The starting design is a 71-residue minibinder that rests its first two helices against a mostly helical surface of an AAA family ATPase from Actinomycetes. Every structure and outcome here is a computational prediction, and none comes from an assay.

Target: MSGHLTLTGRRTLVVEGCDGVGKTTLATRLAQDHGFTFVHSPRTPDHLDLAGRYRELLDRPGLLVLDRCFLSELVYGPLLRGRSRITWAQAIDLAEAVVARDGAFLHLTAPPTVIQQRLHQRDGQSAELAEVTALVASYQRVFDALASYCPVETIDTTSTGLPPARQASPVPQQTPPRAH

Starting design: NEEALELLEALQEKAKREGSPEAYFSFYRILIVAAKNLGLSPEEIEELKEEYKEFMEENGVDVEELEKFLQ

Modelled complex:
């Protein structure tokens, strides 16, 4: 890949990958520099319908960049809760909703040792390398499945710099959010 | 595994709706990768493969072309 992000015609971008891979940095840059509305994915309590929440999120108007999405539940749910709150069937339906908004997935990745070191520098604790390796592999399996079906761009963040966006001007901008 | 069977049924329904051999083959690949993500044993995955291939044959889709698609 030439190191460019292809933004032309995209109305929804979903930034996903292991913790420590640079998701929030990229999503924030896309919002600031390219007119996407940053969509925060706060923790949803276990008793609430997570898949339904993402359906509502994807009904929002305008250009959206999601920092993490329903795919994270497929990866982290089993590790944290022993189960995913979203089934694969639901995830495929939600991915269709992303594509219906001219969406693409941005799969951020880096070697597990690089991610481990970033997490240590950020948090002051050492994540287990085997655990990070398993997370990276799990995201890879999720995106291997989706790439047969949805637009997926894989971005290697090893060298700390995120690639510059190639096209800056998407189709008509939504009205800026009002201050309250 | 109930979730794997739910996924199989959903992908079969989507494949029939789209109707093209390429859709059947893409959903086959998704089924297998998702089954591995769900932690199914190699034996369980082979059972899903055979069930989906029977489904393809029942719907007139040439299973022999699947290997070409997967390469």
């Amino acid at each position: 890949m030439s190191g460019h992000l292809t933004l032309t015609g995209r109305r929804t971008l979903v930034v996903e990958g292991c913790d420590g891979v640079g998701k929030t940095t990229l999503a924030t840059r896309l919002a600031q520099d390219h007119g996407f509305t940053f969509v925060h994915s706060p923790r949803t309590p276990d008793h609430l319908d997570l898949a339904g929440r993402y359906r509502e999120l994807l009904d929002r108007p305008g250009l959206l960049v999601l920092d993490r999405c329903f795919l994270s539940e497929l990866v982290y749910g089993p590790l944290l809760r022993g189960r995913s709150r979203i089934t694969w069937a639901q995830a495929i339906d939600l991915a269709e909703a992303v594509v219906a908004r001219d969406g693409a997935f941005l799969h951020l990745t880096a070697p597990p040792t690089v991610i481990q070191q970033r997490l240590h520098q950020r948090d002051g604790q050492s994540a287990e390398l085997a655990e990070v390796t398993a997370l990276v592999a799990s995201y890879q399996r999720v995106f291997d499945a989706l790439a047969s079906y949805c637009p997926v761009e894989t971005i290697d963040t090893t060298s700390t710099g995120l690639p510059p966006a190639r096209q800056a001007s998407p189709v008509p901008q939504q009205t800026p959010p009002r201050a309250h | 595994n109930e979730e794997a069977l739910e996924l199989l049924e959903a992908l079969q329904e989507k494949a029939k709706r789209e109707g093209s051999p390429e859709a059947y083959f893409s959903f086959y690949r998704i089924l297998i990768v998702a089954a591995k993500n769900l932690g199914l044993s190699p034996e369980e995955i082979e059972e899903l493969k055979e069930e989906y291939k029977e489904f393809m044959e029942e719907n007139g889709v040439d299973v022999e072309e699947l290997e070409k698609f997967l390469q």

On the binder's first helix, Glu3, Glu6 and Leu7 cover the target's Thr87, Trp88 and Ala89, while Lys14 forms salt bridges with Asp93 and Glu96. On the second, Ala34, Asn37 and Leu38 gather around the target's Trp88, and Phe27, Arg29, Ile30 and Val33 reach the stretch from Arg141 to Tyr149. Residues numbered above 71 always belong to the target, and all replacements are in the binder. Each step is compared with the baseline, the best design up to that point.

## Step 1: position 37

Replacing asparagine 37 with phenylalanine is expected to hurt badly. Asn37 lies against the target's Trp88 and hydrogen bonds to it, which a phenylalanine side chain cannot do. The variant has no reliable placement on the target, however, so its contacts cannot establish the cause.

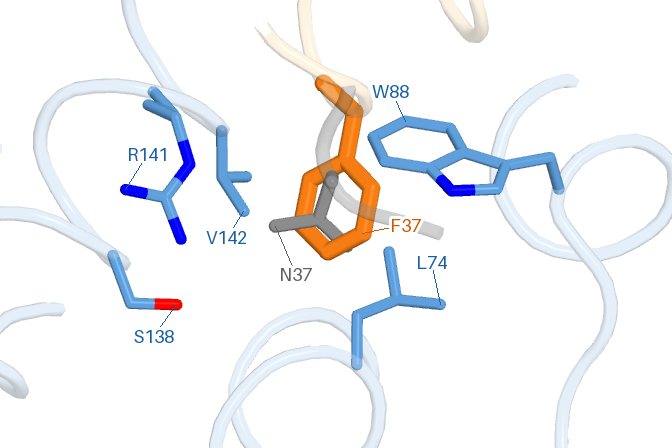
Asparagine 37 to phenylalanine near the target's Trp88, Ser138 and Val142, with the old side chain gray, the new one orange and target residues blue. Throughout, dashed lines are the polar contacts of just the one model drawn; the discussion ignores those that don't recur across predictions.

## Step 2: positions 6, 26 and 27

Glutamate 6 to phenylalanine, serine 26 to methionine and phenylalanine 27 to leucine together come out far behind in the prediction. The original residues meet the target's Ala89, Ser148 (faintly) and Tyr149, respectively. No convincing complex emerges, and the blame cannot be divided.

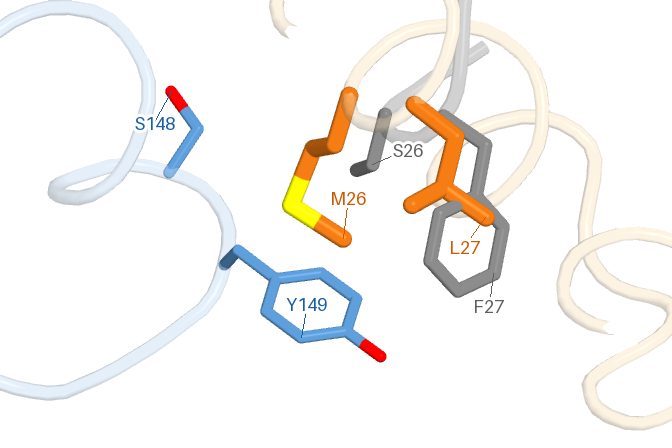
Serine 26 to methionine and phenylalanine 27 to leucine, beside the target's Ser148 and Tyr149.

## Step 3: positions 10, 14 and 37

Alanine 10 to tyrosine, lysine 14 to arginine and asparagine 37 to phenylalanine are expected to help. Where alanine only grazes the target's Ala89, Tyr10 covers Ala89, Ile92 and Asp93 and hydrogen bonds to Asp93. Arg14 keeps the salt bridge to Glu96, trading Ile92 and Asp93 for a hydrogen bond to Tyr149. Phe37 loses the hydrogen bond to Trp88 but spreads across Trp88, Ser138 and Val142.

Burying more nonpolar surface plausibly contributes, though step 1 shows that the effect of Phe37 depends on its company. All three replacements enter the baseline.

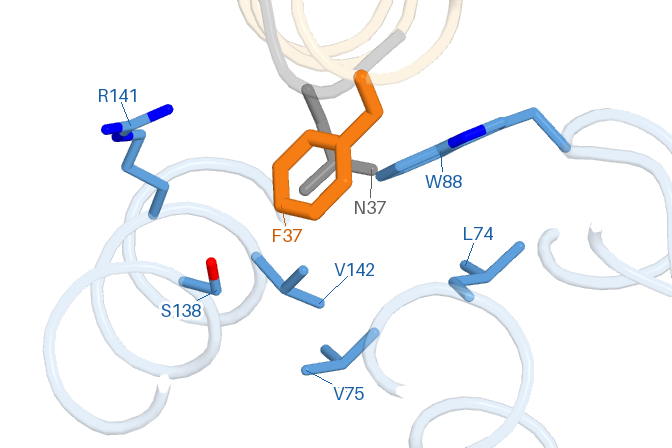
Asparagine 37 to phenylalanine among the target's Leu74, Val75, Trp88, Ser138, Arg141 and Val142.

## Step 4: positions 27, 29 and 69

With phenylalanine 27 to glutamate, arginine 29 to lysine and phenylalanine 69 to glutamate, the design comes out behind in the prediction. Glu27 still touches the target's Tyr149 and adds a hydrogen bond, but Lys29 leaves Ala145 and Glu69 loses a faint contact with Ser148. The binder's Arg14 and Ser26 also lose hydrogen bonds to Tyr149 and Ser148. Swapping aromatic rings for charges may loosen this end of the interface.

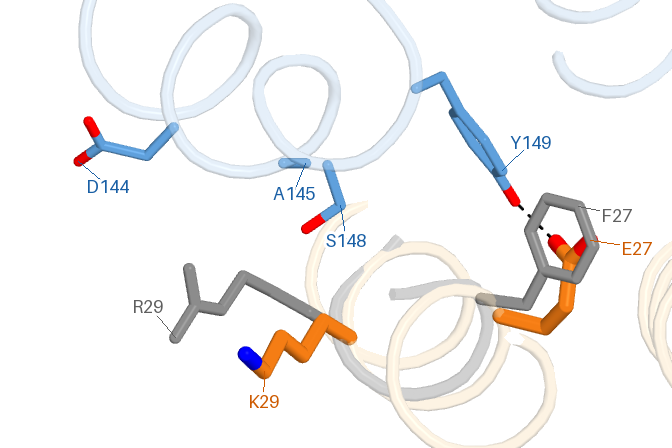
Arginine 29 to lysine and phenylalanine 27 to glutamate, with the target's Asp144, Ala145, Ser148 and Tyr149.

## Step 5: positions 14, 27 and 37

Changing arginine 14 to lysine, phenylalanine 27 to methionine and phenylalanine 37 to tryptophan is expected to hurt. Lys14 keeps the salt bridge to the target's Glu96 and rests on Ile92 and Tyr149, without arginine's hydrogen bond. Met27 stays on Tyr149, and Trp37 extends its reach to Leu74 and Val75. With so much contact retained or added, the setback has no obvious explanation.

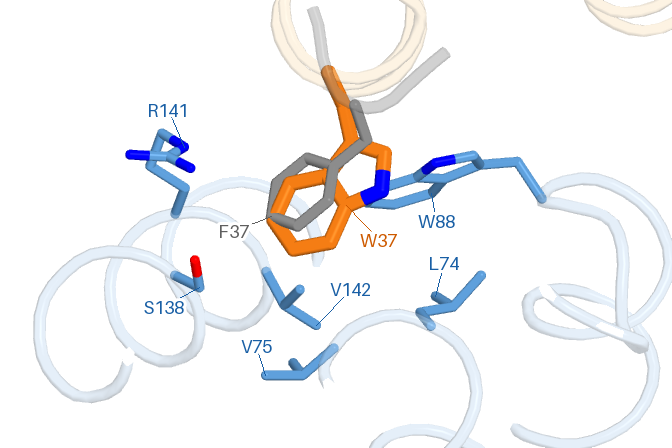
Phenylalanine 37 to tryptophan near the target's Leu74, Val75 and Trp88.

## Step 6: positions 27, 34 and 37

Phenylalanine 27 to aspartate, alanine 34 to tyrosine and phenylalanine 37 to arginine put the design far behind in the prediction, with no dependable binding arrangement. Charges replace the rings that cover the target's Tyr149 and Trp88, and a bulky ring replaces the methyl group next to Trp88. Either poorly accommodated charge or crowding could be responsible.

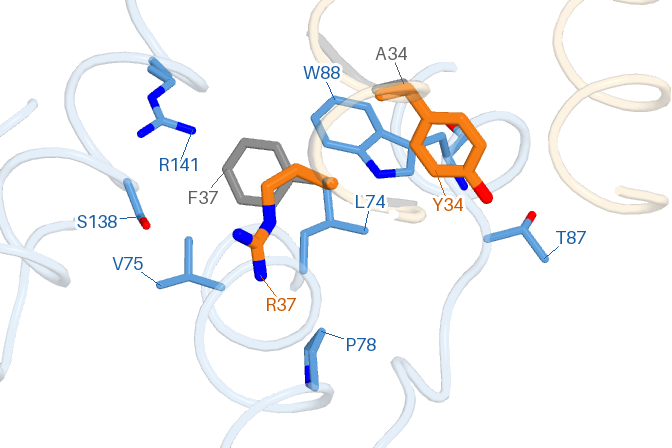
Phenylalanine 37 to arginine and alanine 34 to tyrosine, laid onto the baseline's pose near the target's Val75, Trp88 and Arg141.

## Step 7: positions 14, 27 and 34

Arginine 14 to isoleucine, phenylalanine 27 to isoleucine and alanine 34 to phenylalanine are expected to hurt severely. The binder's position becomes uncertain. Isoleucine cannot supply Arg14's salt bridge to the target's Glu96 or Phe27's flat face against Tyr149, and a ring at 34 may again crowd Trp88.

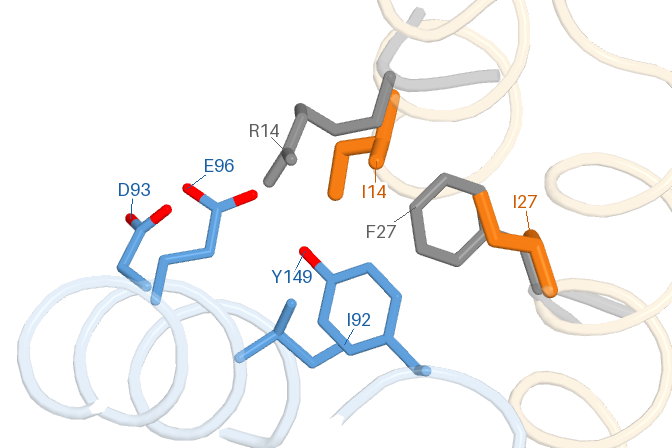
Arginine 14 to isoleucine and phenylalanine 27 to isoleucine, overlaid on the baseline's pose beside the target's Glu96 and Tyr149.

## Step 8: positions 18, 29 and 37

The combination of glutamate 18 to alanine, arginine 29 to isoleucine and phenylalanine 37 to tyrosine comes out far behind in the prediction. It removes a negative charge near the target's Glu96, which should be welcome, but also alters the contact with Ala145 and adds a hydroxyl to the ring beside Trp88 and Val142. Without a trustworthy complex, the cause stays open.

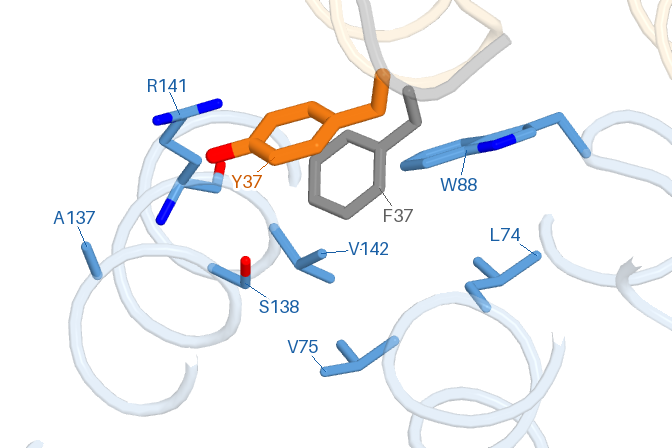
Phenylalanine 37 to tyrosine, laid onto the baseline's pose near the target's Trp88, Ser138 and Val142.

## Step 9: positions 27, 34 and 38

Phenylalanine 27 to threonine, alanine 34 to valine and leucine 38 to lysine are expected to hurt greatly, and no settled placement is found. The ring against the target's Tyr149 is gone, and two nonpolar neighbours of Trp88 change, one becoming branched and the other charged. Disturbed packing at either site is plausible.

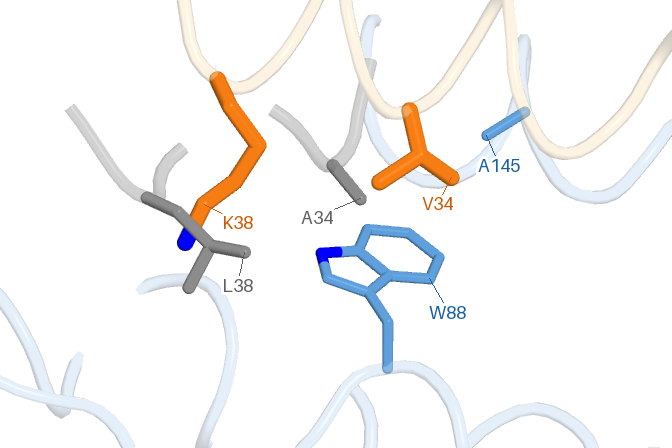
Alanine 34 to valine and leucine 38 to lysine, with the target's Trp88 and Ala145.

## Step 10: position 29

On its own, arginine 29 to lysine comes out far behind in the prediction. Arg29 lies against the target's Ala145, while the lysine variant cannot be placed with confidence. The charge is unchanged, and that modest contact does not explain so large a drop.

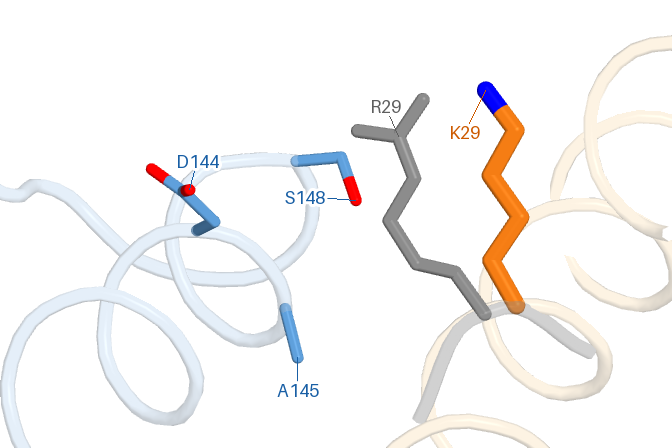
Arginine 29 to lysine, overlaid on the baseline's pose near the target's Asp144, Ala145 and Ser148.

## Step 11: position 34

Alanine 34 to glycine is expected to hurt substantially. Without the methyl group, this position hardly reaches the target's Trp88. The binder's Val33 moves onto Trp88 and Phe37 gains Leu74 and Val75, but Leu38 loses Trp88, Glu3 loses its hydrogen bond to that residue's backbone, and Leu7 leaves Ala89. Alanine probably provides a snug fit here, and it also supports a helix better than glycine.

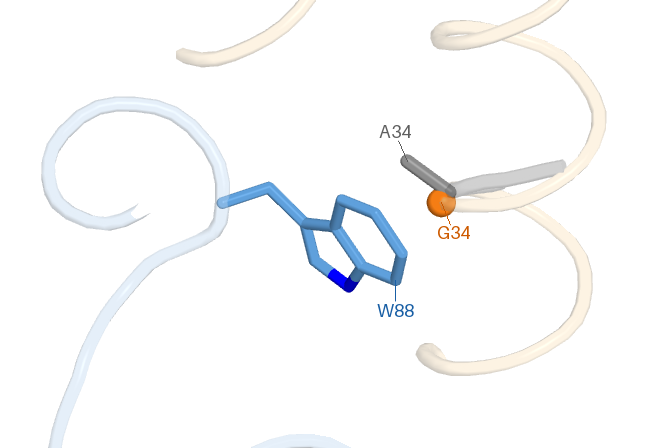
Alanine 34 to glycine beside the target's Trp88.

## Step 12: position 36

Replacing lysine 36 with glutamate comes out ahead in the prediction. The lysine has no lasting target contact, whereas Glu36 brushes the target's Arg141, and the neighbouring Phe37 gains Val75. Because the direct contact is faint, the likely benefit is electrostatic: a negative charge replaces a positive one near an arginine. Glu36 joins the baseline.

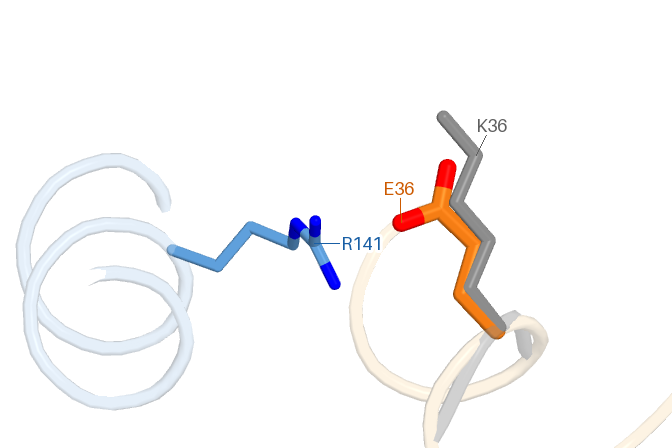
Lysine 36 to glutamate near the target's Arg141.

## Step 13: positions 33, 38 and 69

Valine 33 to phenylalanine, leucine 38 to phenylalanine and phenylalanine 69 to leucine are expected to hurt heavily, leaving no credible docked structure. In the baseline, Val33 fits against the target's Arg141 and Ala145, Leu38 against Trp88, and Phe69 against Ser148. The new rings may be too large for their spaces, though neither is tested alone.

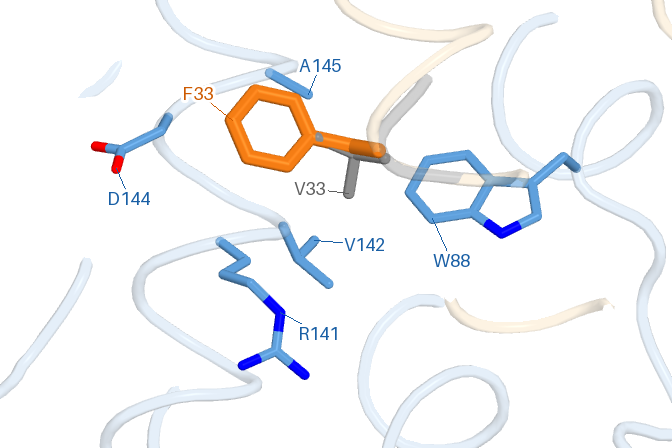
Valine 33 to phenylalanine among the target's Trp88, Arg141, Val142, Asp144 and Ala145.

## Step 14: positions 10, 29 and 57

Tyrosine 10 to alanine, arginine 29 to lysine and glutamate 57 to arginine come out about level in the prediction, so the baseline stays. Ala10 gives up the target's Ile92 and Asp93 and scarcely touches Ala89, while Arg14 settles onto Ile92 and loses its hydrogen bond to Tyr149. Lys29 turns arginine's now faint contacts into a hydrogen bond to the Asp144 backbone. Neither residue at 57 holds a target contact. Gains and losses may cancel, and Lys29 is tolerated here despite step 10.

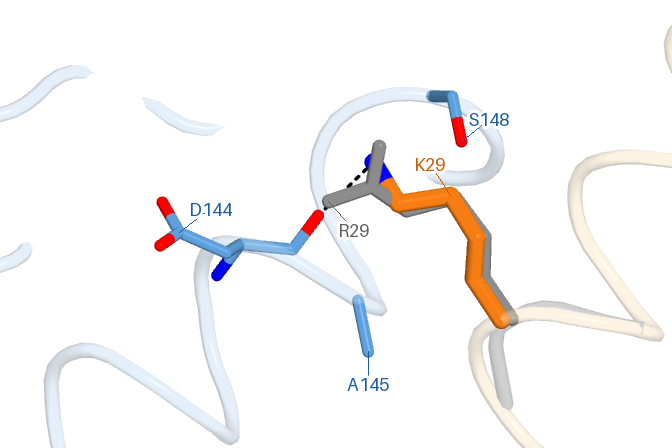
Arginine 29 to lysine beside the target's Asp144, Ala145 and Ser148.

## Step 15: positions 29, 30 and 37

Arginine 29 to histidine, isoleucine 30 to leucine and phenylalanine 37 to leucine leave the design far behind in the prediction. His29 rests on the target's Asp144 and Ala145, and Leu30 keeps Ala145 but exchanges Ile92 for Leu146. Leu37 retains only Trp88, whereas the baseline's ring also reaches Leu74, Val75, Ser138, Arg141 and Val142. Thinner packing at 30 and 37 together may be the cost.

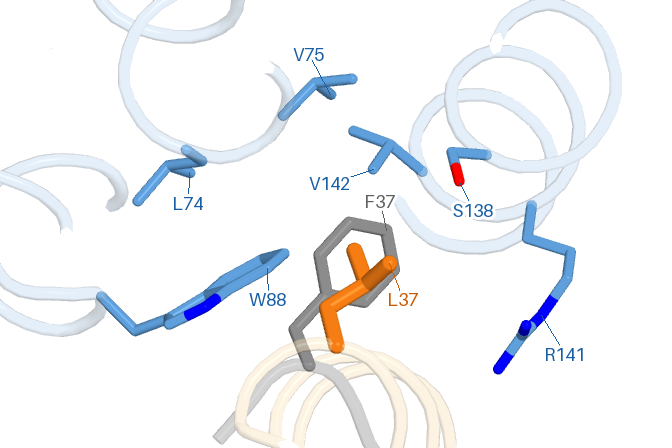
Phenylalanine 37 to leucine near the target's Val75, Trp88 and Val142.

## Step 16: positions 10, 26 and 36

Taken together, tyrosine 10 to phenylalanine, serine 26 to leucine and glutamate 36 to glutamine are expected to hurt. Phe10 keeps its packing but cannot hydrogen bond to the target's Asp93. Leu26 stays on Ser148 while losing serine's hydrogen bonds to it and the contact with Tyr149. Gln36 hydrogen bonds to Arg141 but carries no charge. The binder's Arg14 also loses Tyr149, and Ile30 loses Ile92. Fewer polar partnerships probably contribute.

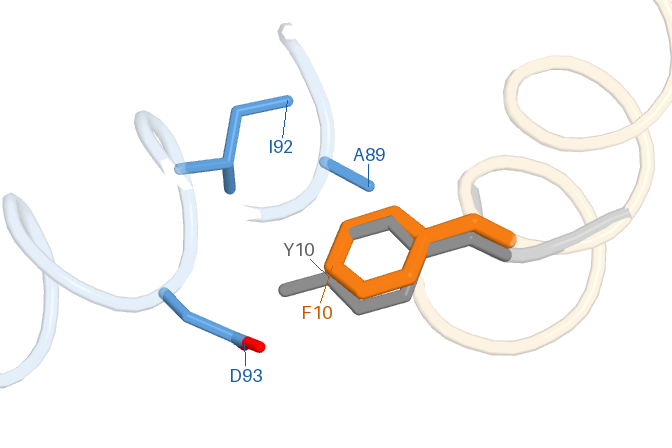
Tyrosine 10 to phenylalanine against the target's Ala89, Ile92 and Asp93.

## Step 17: positions 10, 14 and 37

Tyrosine 10 to alanine, arginine 14 to lysine and phenylalanine 37 to leucine are expected to make little difference, and the baseline is kept. Ala10 only skims the target's Ala89, and Leu37 again touches just Trp88. Lys14 drops the hydrogen bond to Tyr149 but lies on Ile92 and forms salt bridges with both Asp93 and Glu96, which may compensate. Leu37 alone is therefore unlikely to explain step 15.

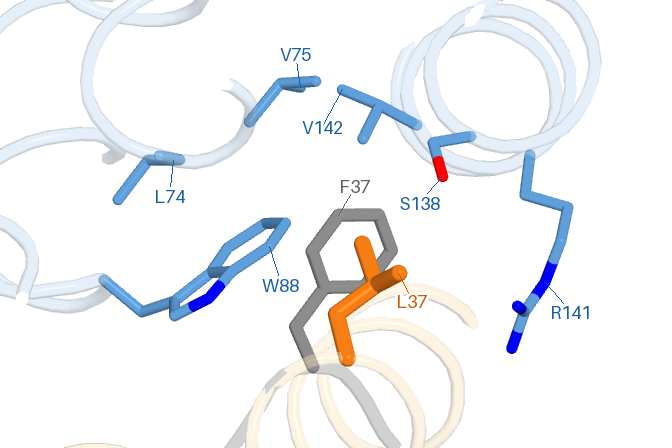
Phenylalanine 37 to leucine with the target's Leu74, Trp88, Ser138 and Arg141.

## Step 18: positions 18, 22 and 29

With glutamate 18 to isoleucine, glutamate 22 to histidine and arginine 29 to lysine, the design comes out ahead in the prediction. Ile18 removes the negative charge near the target's Glu96 and lies against Tyr149. His22 hydrogen bonds to the Ser148 backbone, where glutamate has no stable contact, and Lys29 again bonds to the Asp144 backbone. Arg14 loses its hydrogen bond to Tyr149. Less repulsion and new contacts probably outweigh that loss, though no single replacement can take the credit. All three are kept.

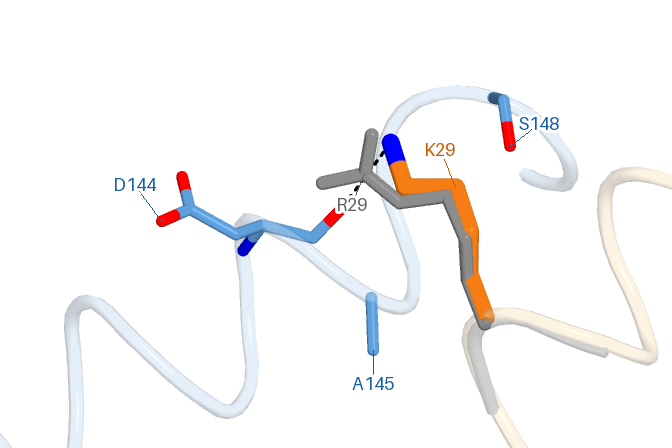
Arginine 29 to lysine near the target's Asp144, Ala145 and Ser148.

## What this target wants

The design from step 18 is the best overall. It carries Tyr10, Arg14, Ile18, His22, Lys29, Glu36 and Phe37, has a confidently modelled interface, and comes out far ahead of the starting design in the prediction.

Final design: NEEALELLEYLQERAKRIGSPHAYFSFYKILIVAAEFLGLSPEEIEELKEEYKEFMEENGVDVEELEKFLQ

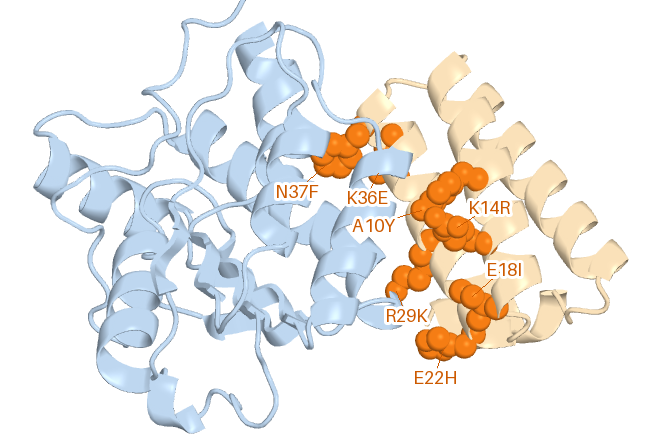
The final complex, with the target pale blue, the binder pale orange and the side chains that differ from the start as orange spheres.

The predictions favor a close nonpolar fit around the target's Trp88, made by the binder's Leu7, Ala34, Phe37 and Leu38. Position 34 appears to need alanine: glycine alone is very costly, and every combination with a larger residue falls far behind. Phenylalanine at 37 covers the most useful ground in the leading designs, although it falls far behind when introduced alone and leucine is tolerated in one combination.

Along the target's Arg141 to Tyr149, the predictions favor compact nonpolar Ile30 and Val33, with Phe27 and Ile18 against Tyr149. Every variant lacking Phe27 falls behind, though always with other replacements present. Polar His22, Ser26 and Lys29 supply hydrogen bonds to the target's Ser148 and Asp144, with the value of Lys29 depending strongly on its surroundings.

Favored charges complement the target: arginine or lysine at 14 facing Asp93 and Glu96, and glutamate at 36, which forms a salt bridge with Arg141 in the final model. Tyr10 adds packing on Ala89 and Ile92 but seems dispensable. The predictions argue against like charges near Glu96 or Arg141, added bulk at 33 or 34, and charged replacements for the nonpolar residues covering Trp88 and Tyr149.